The target is a response regulatory domain-containing protein from Ignavibacteria, possibly one domain of it: MEAKPKILVLEDDDIIKQVYRALFTKTSEFDLVFCKNDTEIQEELAKNHFDLFLIDLGLGQGKDGVEIIRDLRQIEEYRTTPIMVITAYTTMKDERDCLIAGATKFIRKPFDNNKIRNEIKNLTANIS

The binder is a 64-residue minibinder, and its starting sequence is: NFNIEEFEKKYKEYEKLPPRERKRKGKELKIEIVKFLVENEELLKKGEVDEDLWEKAVSYAFNL

Structure prediction before any mutation:
């Protein structure tokens, strides 16, 4: 019996949450848990184990994203857990800072739907 | 009654806007396309929605 990978999605826009659900509507491969901010992330970490973190950043949120990534990497359980950053708004500095903080992948919008599905599937493929 | 051709016409006009106006109009378009996704989710699961249309809608919604 295989358990679905559990993915924590940081996204504070209720509209975008529905897009993430729609991205995977045809498959039931993943368990998506949405958090609006770091407080909700900490509450979920106390209740669940996550196999991937998906950090969706809006305009001007790069600094907050870096802090969240660093905080996740301070947690021994999540030192190597995949962290994917997705954003429409980025500078080369934002990308570099996220990767240095410990992000596994940094993806700029626009992107191909199947590319994102495949990246998430590949990053979670080691779940047993 | 979502019409992808009418949506794509609006999208082309949106692409011509200055960046600040594009951000605002993009959110309006995103709301429109996401409404389609929400209203048709169950029909998609039943195989009653054109899958190419669905993929286009998700792509627009995700990248707007």
């Amino acid at each position: 019996m295989e358990a679905k990978p559990k993915i924590l999605v940081l996204e504070d826009d209720d509209i975008i949450k529905q897009v993430y659900r729609a991205l995977f509507t045809k498959t039931s491969e993943f368990d998506l848990v949405f958090c609006k901010n770091d407080t909700e992330i900490q509450e979920e970490l106390a209740k669940n184990h996550f196999d991937l973190f998906l950090i969706d950043l809006g305009l001007g949120q790069g600094k907050d994203g870096v802090e969240i990534i660093r905080d996740l990497r301070q947690i021994e359980e999540y030192r190597t857990t995949p962290i994917m950053v997705i954003t429409a708004y980025t500078t080369m500095k934002d990308e570099r800072d996220c990767l240095i903080a410990g992000a596994t992948k940094f993806i700029r919008k626009p992107f191909d739907n199947n590319k994102i599905r495949n990246e998430i599937k590949n990053l979670t493929a080691n779940i047993s | 009654n979502f019409n992808i051709e009418e949506f794509e016409k609006k999208y082309k006009e949106y692409e011509k806007l200055p960046p600040r106006e594009r951000k605002r109009k993009g959110k309006e378009l995103k709301i429109e396309i996401v409404k389609f996704l929400v209203e048709n989710e169950e029909l998609l699961k039943k195989g009653e929605v054109d899958e190419d249309l669905w993929e286009k809608a998700v792509s627009y919604a995700f990248n707007l």

Every structure, contact and change in binding described here comes from a computational model judging predicted interfaces; none has been measured.

### Position 57

Tried A57L; binding to the target rises, per model. The mutant becomes the parent sequence. Residue 57 lies on the binder's helix 3, and neither the original alanine nor the larger, greasier leucine makes a steady contact with the target. The one recorded change is a loss: the side chain of binder Asn63 no longer hydrogen-bonds to the backbone of target Phe111. The contacts therefore leave the predicted gain unexplained.

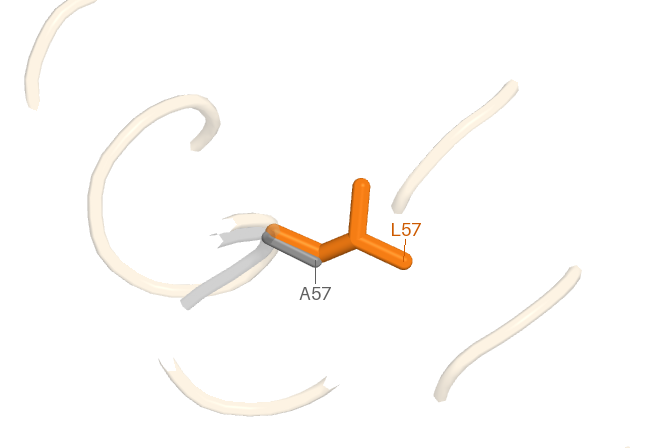
A57L in close-up, with the old side chain gray and the new one orange; no target residue (blue) lies close enough to be drawn. Throughout, dashed lines are the polar contacts of just the one model drawn; the discussion ignores those that don't recur across predictions.

### Positions 27, 44 and 51

With K27R, L44D and E51D together, the binder is predicted to bind the target more tightly, and all three substitutions are carried forward. On helix 2, Lys27 has no steady partner, whereas Arg27 forms a salt bridge with target Asp13 and packs against Ile15. Leu44 packs on Thr25 and Lys26; Asp44 still packs on Lys26, adds a salt bridge to it and hydrogen-bonds to Thr25. On helix 3, Asp51 keeps the salt bridge that Glu51 makes with Lys26 but not its packing. Asn63 also regains its bond to the Phe111 backbone. The new pairings of opposite charge plausibly help, though the mutant cannot show which substitution matters most.

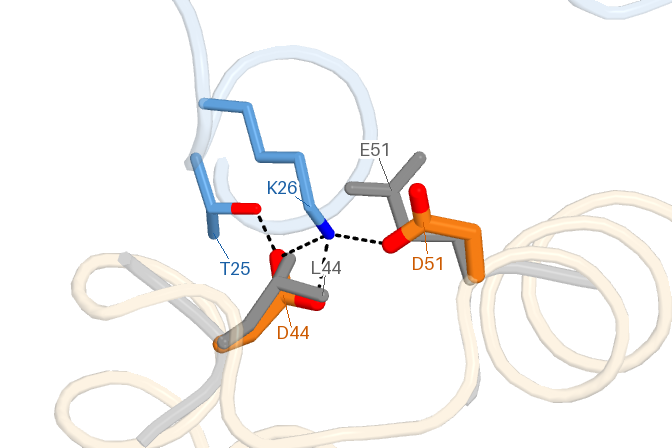
L44D and E51D beside target residues Thr25 and Lys26.

### Positions 30, 43, 44 and 63

K30L, L43K, D44A and N63Q in the binder: the model predicts that this combination strengthens binding to the target. The mutant becomes the parent sequence. On helix 2, Leu30 packs on Ile15 and Ile16 just as Lys30 does, and residue 43 has no steady contact in either form. Ala44 gives up the bonds of Asp44, leaving only faint contact with Thr25 and Lys26. On helix 3, Gln63 still packs on Pro110 but loses the bond to the Phe111 backbone. Elsewhere, Ile31, Lys45 and Val58 lose their packing on Ile15, Thr25 and Asn113 respectively. In exchange, the backbone of Val49 hydrogen-bonds to Lys26, while Asp51 and Trp54 now pack on that same lysine. These new contacts around Lys26 may make up for what Asp44 gave.

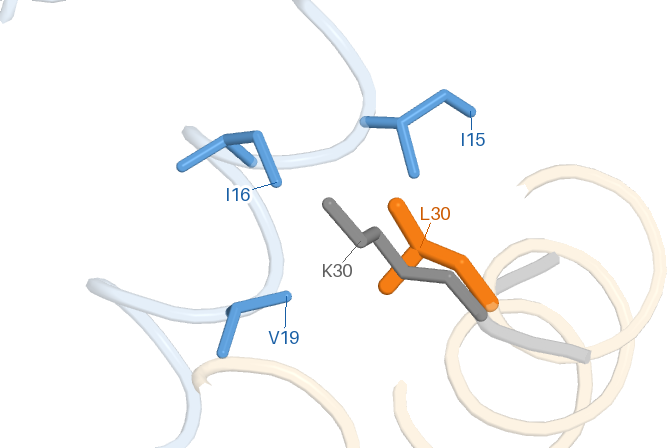
K30L facing target residues Ile15, Ile16 and Val19.

### Positions 45, 55, 58 and 61

Predicted annotation for K45Q, E55Q, V58Y and A61L combined: strongly affinity-reducing. The parent sequence stays. In it, Lys45 only grazes Thr25, but the three helix 3 residues are well engaged. Glu55 hydrogen-bonds to Asn113 through its backbone, makes a further hydrogen bond to that residue and forms a salt bridge with Arg117. Val58 packs on Ala22 and Leu23, and Ala61 on Val19. The model finds no trustworthy placement for the mutant, so its new contacts cannot be read. One likely contributor is Gln55, which has no charge to offer Arg117, but the four substitutions are not separated.

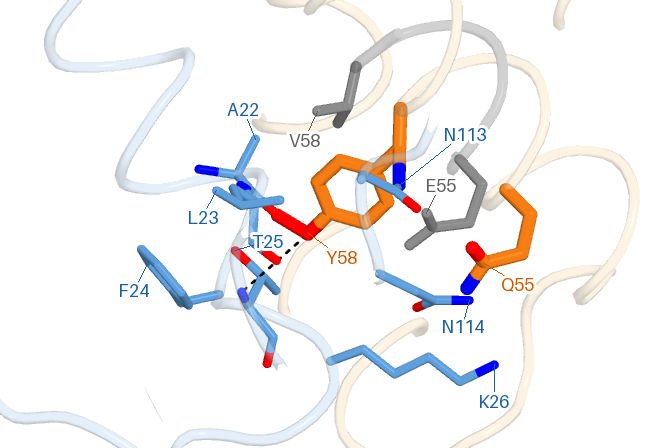
V58Y and E55Q near target residues Ala22, Leu23, Lys26, Asn113 and Asn114.

### Position 51

Entry for D51E, binder against the target: no real change from the parent sequence is predicted, and Asp51 is kept. The aspartate packs on Lys26 and forms a salt bridge with it. The longer glutamate still packs there, although the salt bridge is no longer recorded. Glutamate carries the same negative charge, which probably explains why the exchange is tolerated.

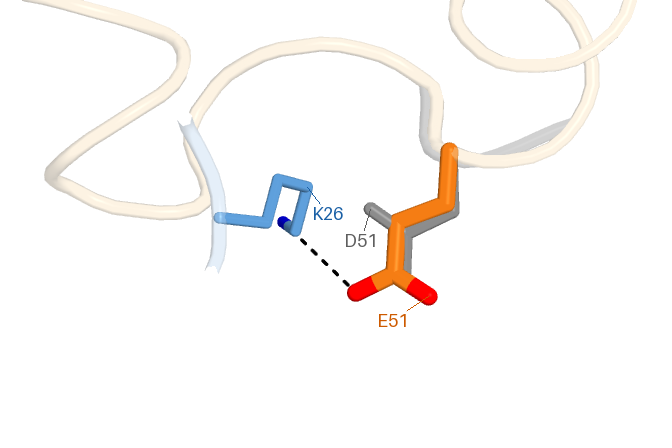
D51E beside target residue Lys26.

### Positions 27, 41 and 62

Tried R27L, E41H and F62D together; binding to the target drops sharply, per model, and none is kept. In the parent sequence, Arg27 pairs with Asp13 and packs on Ile15, while Glu41 lightly brushes Arg21 and Thr25. Phe62, on helix 3, packs on Val19, Tyr20, Leu23 and Phe111. The mutant's own pose is too uncertain to interpret. Placing a charged aspartate where an aromatic ring meets largely hydrophobic target residues is a probable cause, but the other two changes may share in the loss.

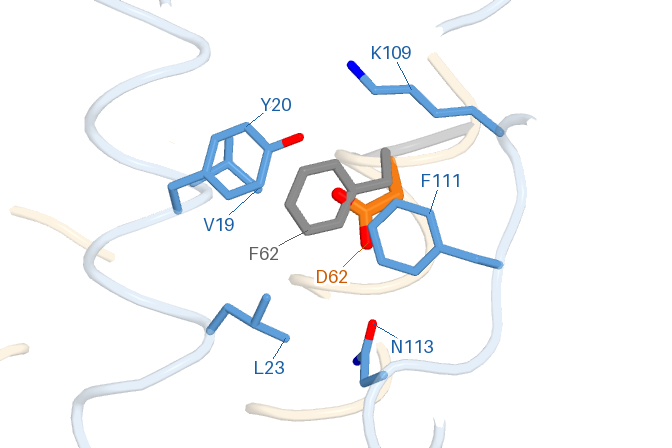
F62D laid onto the earlier design's pose, near target residues Val19, Tyr20, Leu23 and Phe111.

### Position 45

With K45R, the binder is predicted to bind the target about as tightly as before, so the parent sequence retains Lys45. This helix 2 residue makes only faint contact with target Thr25, and arginine does the same. Both side chains are long and positively charged, so the similar result is perhaps unsurprising.

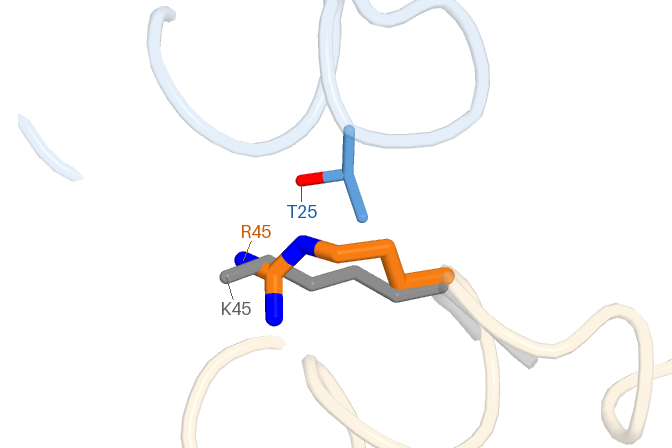
K45R beside target residue Thr25.

### Position 30

L30Q in the binder: the model predicts that it leaves binding to the target much as it is. Leu30 remains in the parent sequence. The leucine packs on Ile15 and Ile16, whereas the polar glutamine keeps only Ile15. At the same time, neighbouring Ile31, which merely grazes Ile15 in the parent sequence, now packs on it. That added hydrophobic contact may offset the lost one.

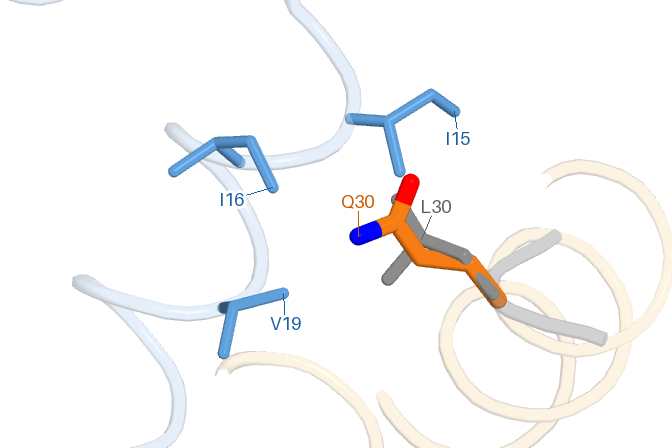
L30Q facing target residues Ile15, Ile16 and Val19.

### Position 41

Predicted annotation for E41Q: affinity-neutral. The parent sequence keeps Glu41. Glutamate and glutamine are similar in size, and here both make only slight contact with target Arg21 and Thr25. Removing the negative charge seems to cost little, probably because the residue is so weakly engaged.

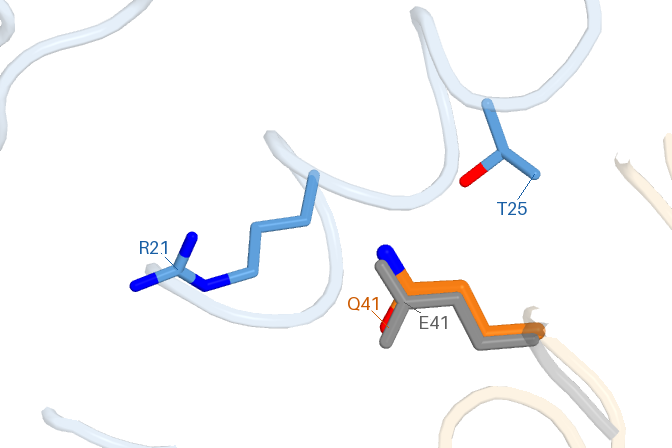
E41Q near target residues Arg21 and Thr25.

### Positions 38, 49 and 61

Entry for V38Y, V49Q and A61I, binder against the target: a large predicted regression from the parent sequence, which stands. There, Val38 packs on Gln18 and Ala61 on Val19, while Val49, in the loop between helices 2 and 3, hydrogen-bonds to Lys26 through its backbone. No reliable pose emerges for the mutant, so the fate of these contacts is unknown. Tyr38 and Ile61 are both bulkier than the residues they replace, and crowding is a possible reason, though the three effects cannot be told apart.

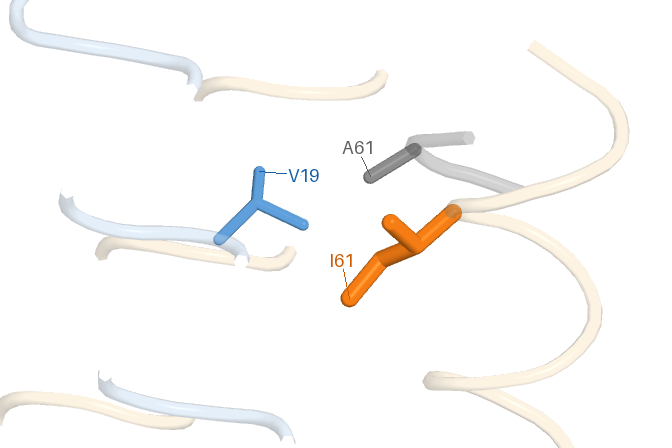
A61I beside target residue Val19.

### Positions 30, 31, 50 and 63

Tried L30A, I31V, D50I and Q63V together; binding to the target drops, per model, and the parent sequence is unchanged. Leu30 packs on Ile15 and Ile16, but Ala30 only skims Ile15. Val31 does pack on Ile15, which Ile31 merely grazes. Residue 50, in the loop, makes faint contact with Lys26 as either aspartate or isoleucine. Gln63 packs on Pro110, while Val63 hardly reaches it. The smaller side chains at 30 and 63 probably cover less of the target, but the contribution of each substitution is unresolved.

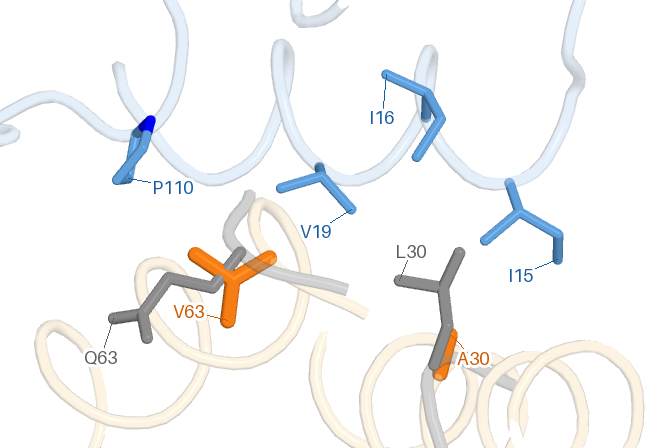
L30A and Q63V near target residues Ile15, Ile16, Val19 and Pro110.

### Positions 3, 14, 28 and 46

With N3D, Y14W, E28I and K46R together, the binder is predicted to bind the target about equally well. None is carried forward. Residue 3 lies in a loop, 14 on helix 1, and 28 and 46 on helix 2. None has a steady contact with the target before or after substitution, even though charge, size and polarity all shift. Their distance from the interface is the likely reason for the small effect.

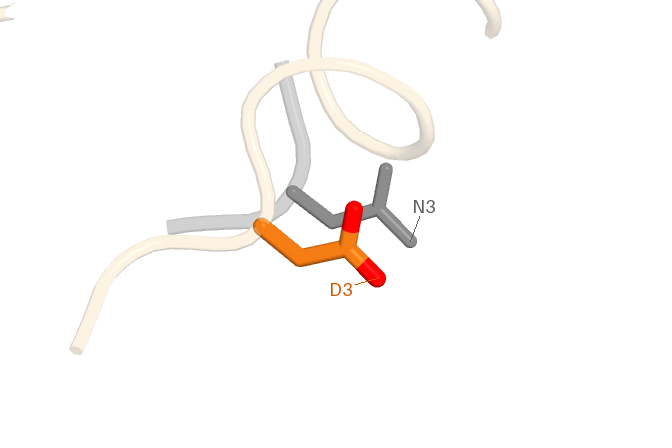
N3D in close-up, with no target residue near enough to be drawn.

### Positions 51, 59 and 61

D51Y, S59L and A61F in the binder: the model predicts that this combination greatly weakens binding to the target. The parent sequence stays. Its Asp51 packs on Lys26 and forms a salt bridge with it, Ser59 lightly touches Asn113, and Ala61 packs on Val19. The mutant has no dependable pose from which to read replacements. Uncharged Tyr51 cannot form a salt bridge with Lys26, which may contribute, but two larger side chains arrive alongside it.

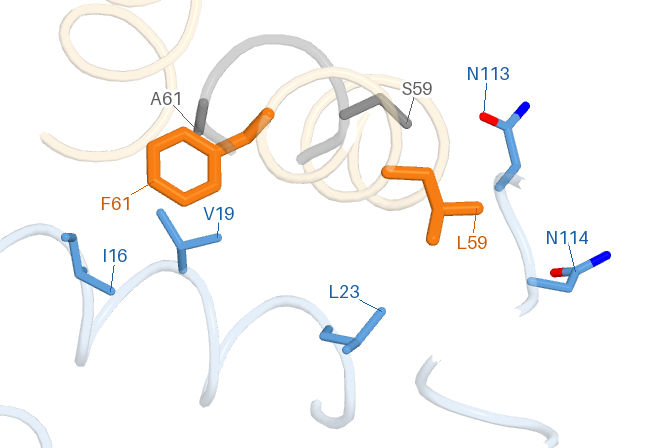
A61F and S59L near target residues Ile16, Val19, Leu23 and Asn113.

### Positions 37, 51 and 62

Predicted annotation for L37I, D51F and F62Y combined: strongly affinity-reducing. None enters the parent sequence. Ile37 packs on Ala22 just as Leu37 does. Phe51 still packs on Lys26 but loses the salt bridge. Tyr62 holds Val19, Tyr20 and Phe111 but gives up Leu23. Val58 gains packing on Asn113, yet the Val49 backbone bond to Lys26 and the packing of Trp54 on that lysine both disappear. Weaker engagement of Lys26 from several sides probably contributes, whichever substitution is behind it.

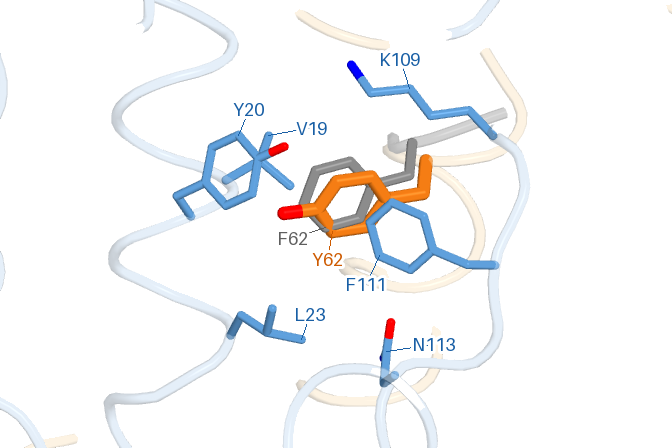
F62Y near target residues Val19, Tyr20, Leu23 and Phe111.

### Positions 51, 54, 58 and 62

Entry for D51N, W54Y, V58L and F62Y, binder against the target: a large predicted regression from the parent sequence, which is retained. Asn51 replaces the salt bridge to Lys26 with a hydrogen bond. Tyr54 keeps Trp54's side-chain bond to the Ala22 backbone and its packing on Ala22 and Lys26, but loses Thr25. Leu58 packs on Ala22 without Leu23, and Tyr62 keeps Val19, Leu23 and Phe111 without Tyr20. Ile31 and Lys45 gain packing on Ile15 and Thr25, while Leu30 loses Ile16 and Val49 its backbone bond to Lys26. The loss of negative charge opposite Lys26 may be one factor among several.

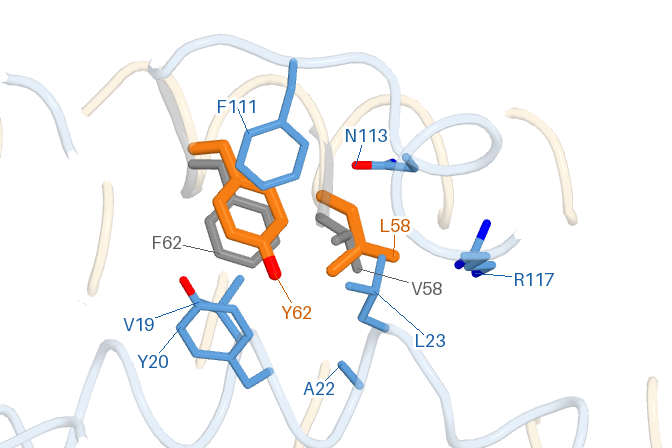
F62Y and V58L near target residues Val19, Tyr20, Ala22, Leu23 and Phe111.

### Positions 31, 55 and 62

Tried I31V, E55I and F62W together; binding to the target drops, per model, and the parent sequence remains. Val31 grazes Ile15 as Ile31 does. Ile55 preserves the backbone bond to Asn113 but loses the other hydrogen bond and the salt bridge with Arg117. Trp62 packs on Val19, Tyr20 and Phe111 and hydrogen-bonds to Asn113, but no longer packs on Leu23. Ala44 and Val58 gain packing on Lys26 and Asn113, while Leu30 loses Ile16. Isoleucine's lack of charge opposite Arg117 is a plausible part of the cost.

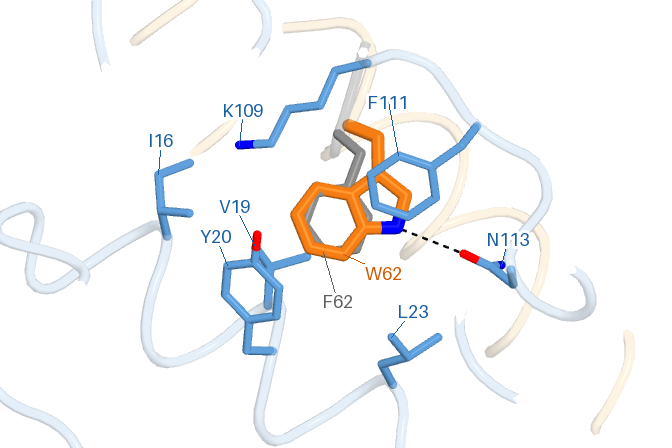
F62W near target residues Val19, Tyr20, Leu23, Phe111 and Asn113.

### Position 55

With E55D, the binder is predicted to bind the target about as tightly as before, and Glu55 is retained. The shorter aspartate keeps both the backbone hydrogen bond to Asn113 and the salt bridge with Arg117; only the additional hydrogen bond to Asn113 goes. Preserving the negative charge probably accounts for the tolerance.

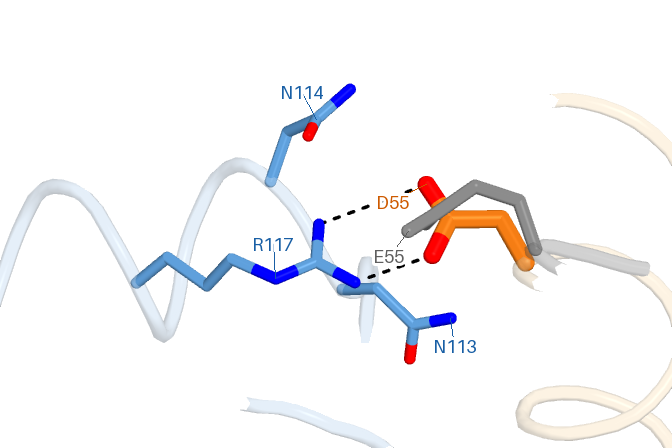
E55D near target residues Asn113, Asn114 and Arg117.

### Position 61

A61G in the binder: the model predicts that it leaves binding to the target much as it is. The parent sequence keeps Ala61. Alanine packs on Val19, while glycine makes only slight contact with Val19 and Ile16. Since alanine's side chain is itself small, there is probably little to lose by removing it.

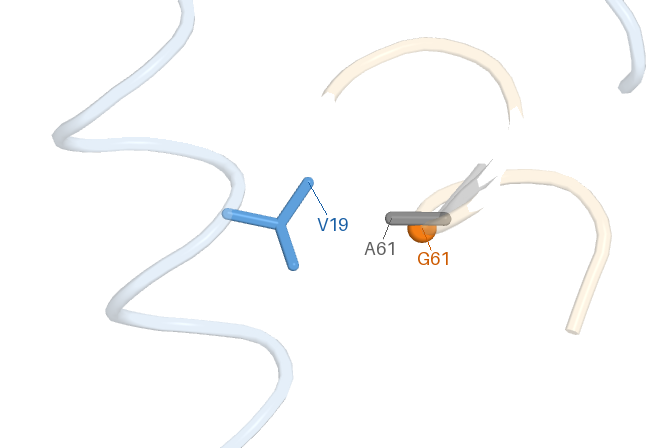
A61G beside target residue Val19.

### Positions 27, 30, 34 and 38

Predicted annotation for R27K, L30S, V34L and V38A combined: strongly affinity-reducing. None is adopted. Lys27 has the same charge as Arg27 but makes no steady contact, so the Asp13 salt bridge and Ile15 packing are lost. Ser30 retains Ile15 but not Ile16. Leu34 packs on Ile15 and Gln18 just as Val34 does, whereas Ala38 loses Val38's packing on Gln18. Less contact along helix 2 is a reasonable explanation, without a verdict on any single substitution.

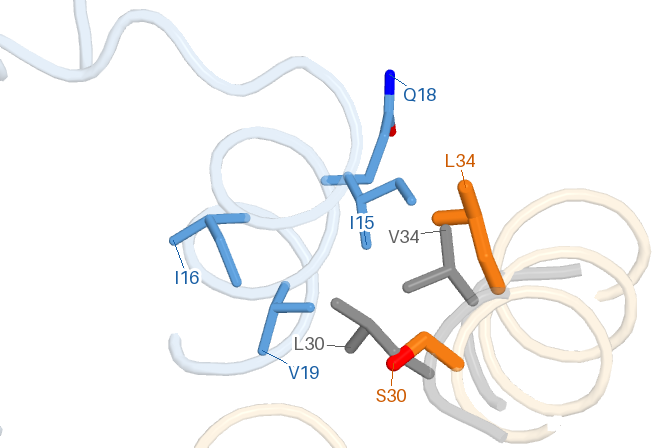
V34L and L30S near target residues Ile15, Ile16, Gln18 and Val19.

### The final sequence

The best design is the parent sequence carrying K27R, K30L, L43K, L44A, E51D, A57L and N63Q, and it is predicted to bind far better than the starting sequence: NFNIEEFEKKYKEYEKLPPRERKRKGRELLIEIVKFLVENEEKAKKGEVDDDLWEKLVSYAFQL

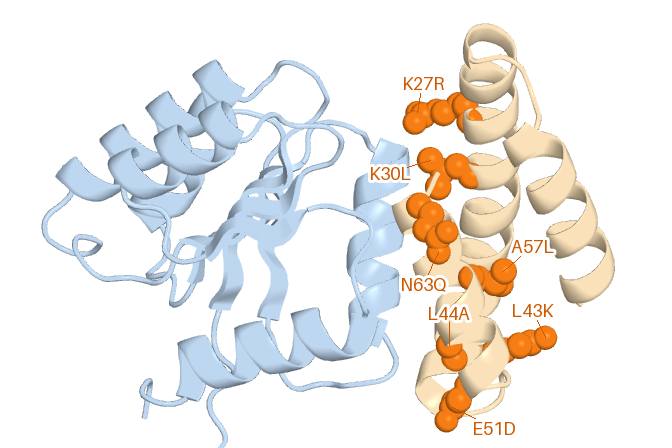
The whole final complex, with the target pale blue, the binder pale orange and the side chains that differ from the start shown as orange spheres.

### What this target wants from a binder

The predictions favor a binder that joins a hydrophobic helical surface to a few well-placed charges. On helix 2, Arg27 suits Asp13 and Ile15, while Leu30, Val34, Leu37 and Val38 cover Ile15, Ile16, Gln18 and Ala22. Position 30 tolerates glutamine, but alanine and serine appear only in weaker combinations.

Lys26 favors a negative charge at 51, where aspartate and glutamate perform alike; asparagine, phenylalanine and tyrosine occur only in much weaker mutants. The Val49 backbone and Trp54 support the same region. Arg117 likewise favors an acid at 55, either glutamate or aspartate.

On helix 3, Val58 meets Ala22 and Leu23, and Phe62 covers Val19, Tyr20, Leu23 and Phe111. Every mutant that replaces Phe62 is predicted to be weaker, though always with other changes present. Position 61 accepts alanine or glycine, and larger residues there are best avoided, with the same caveat. Gln63 adds packing on Pro110. Positions 41 and 45 matter little in the conservative exchanges tried alone, and A57L is a reminder that a predicted gain can come without any visible contact to explain it.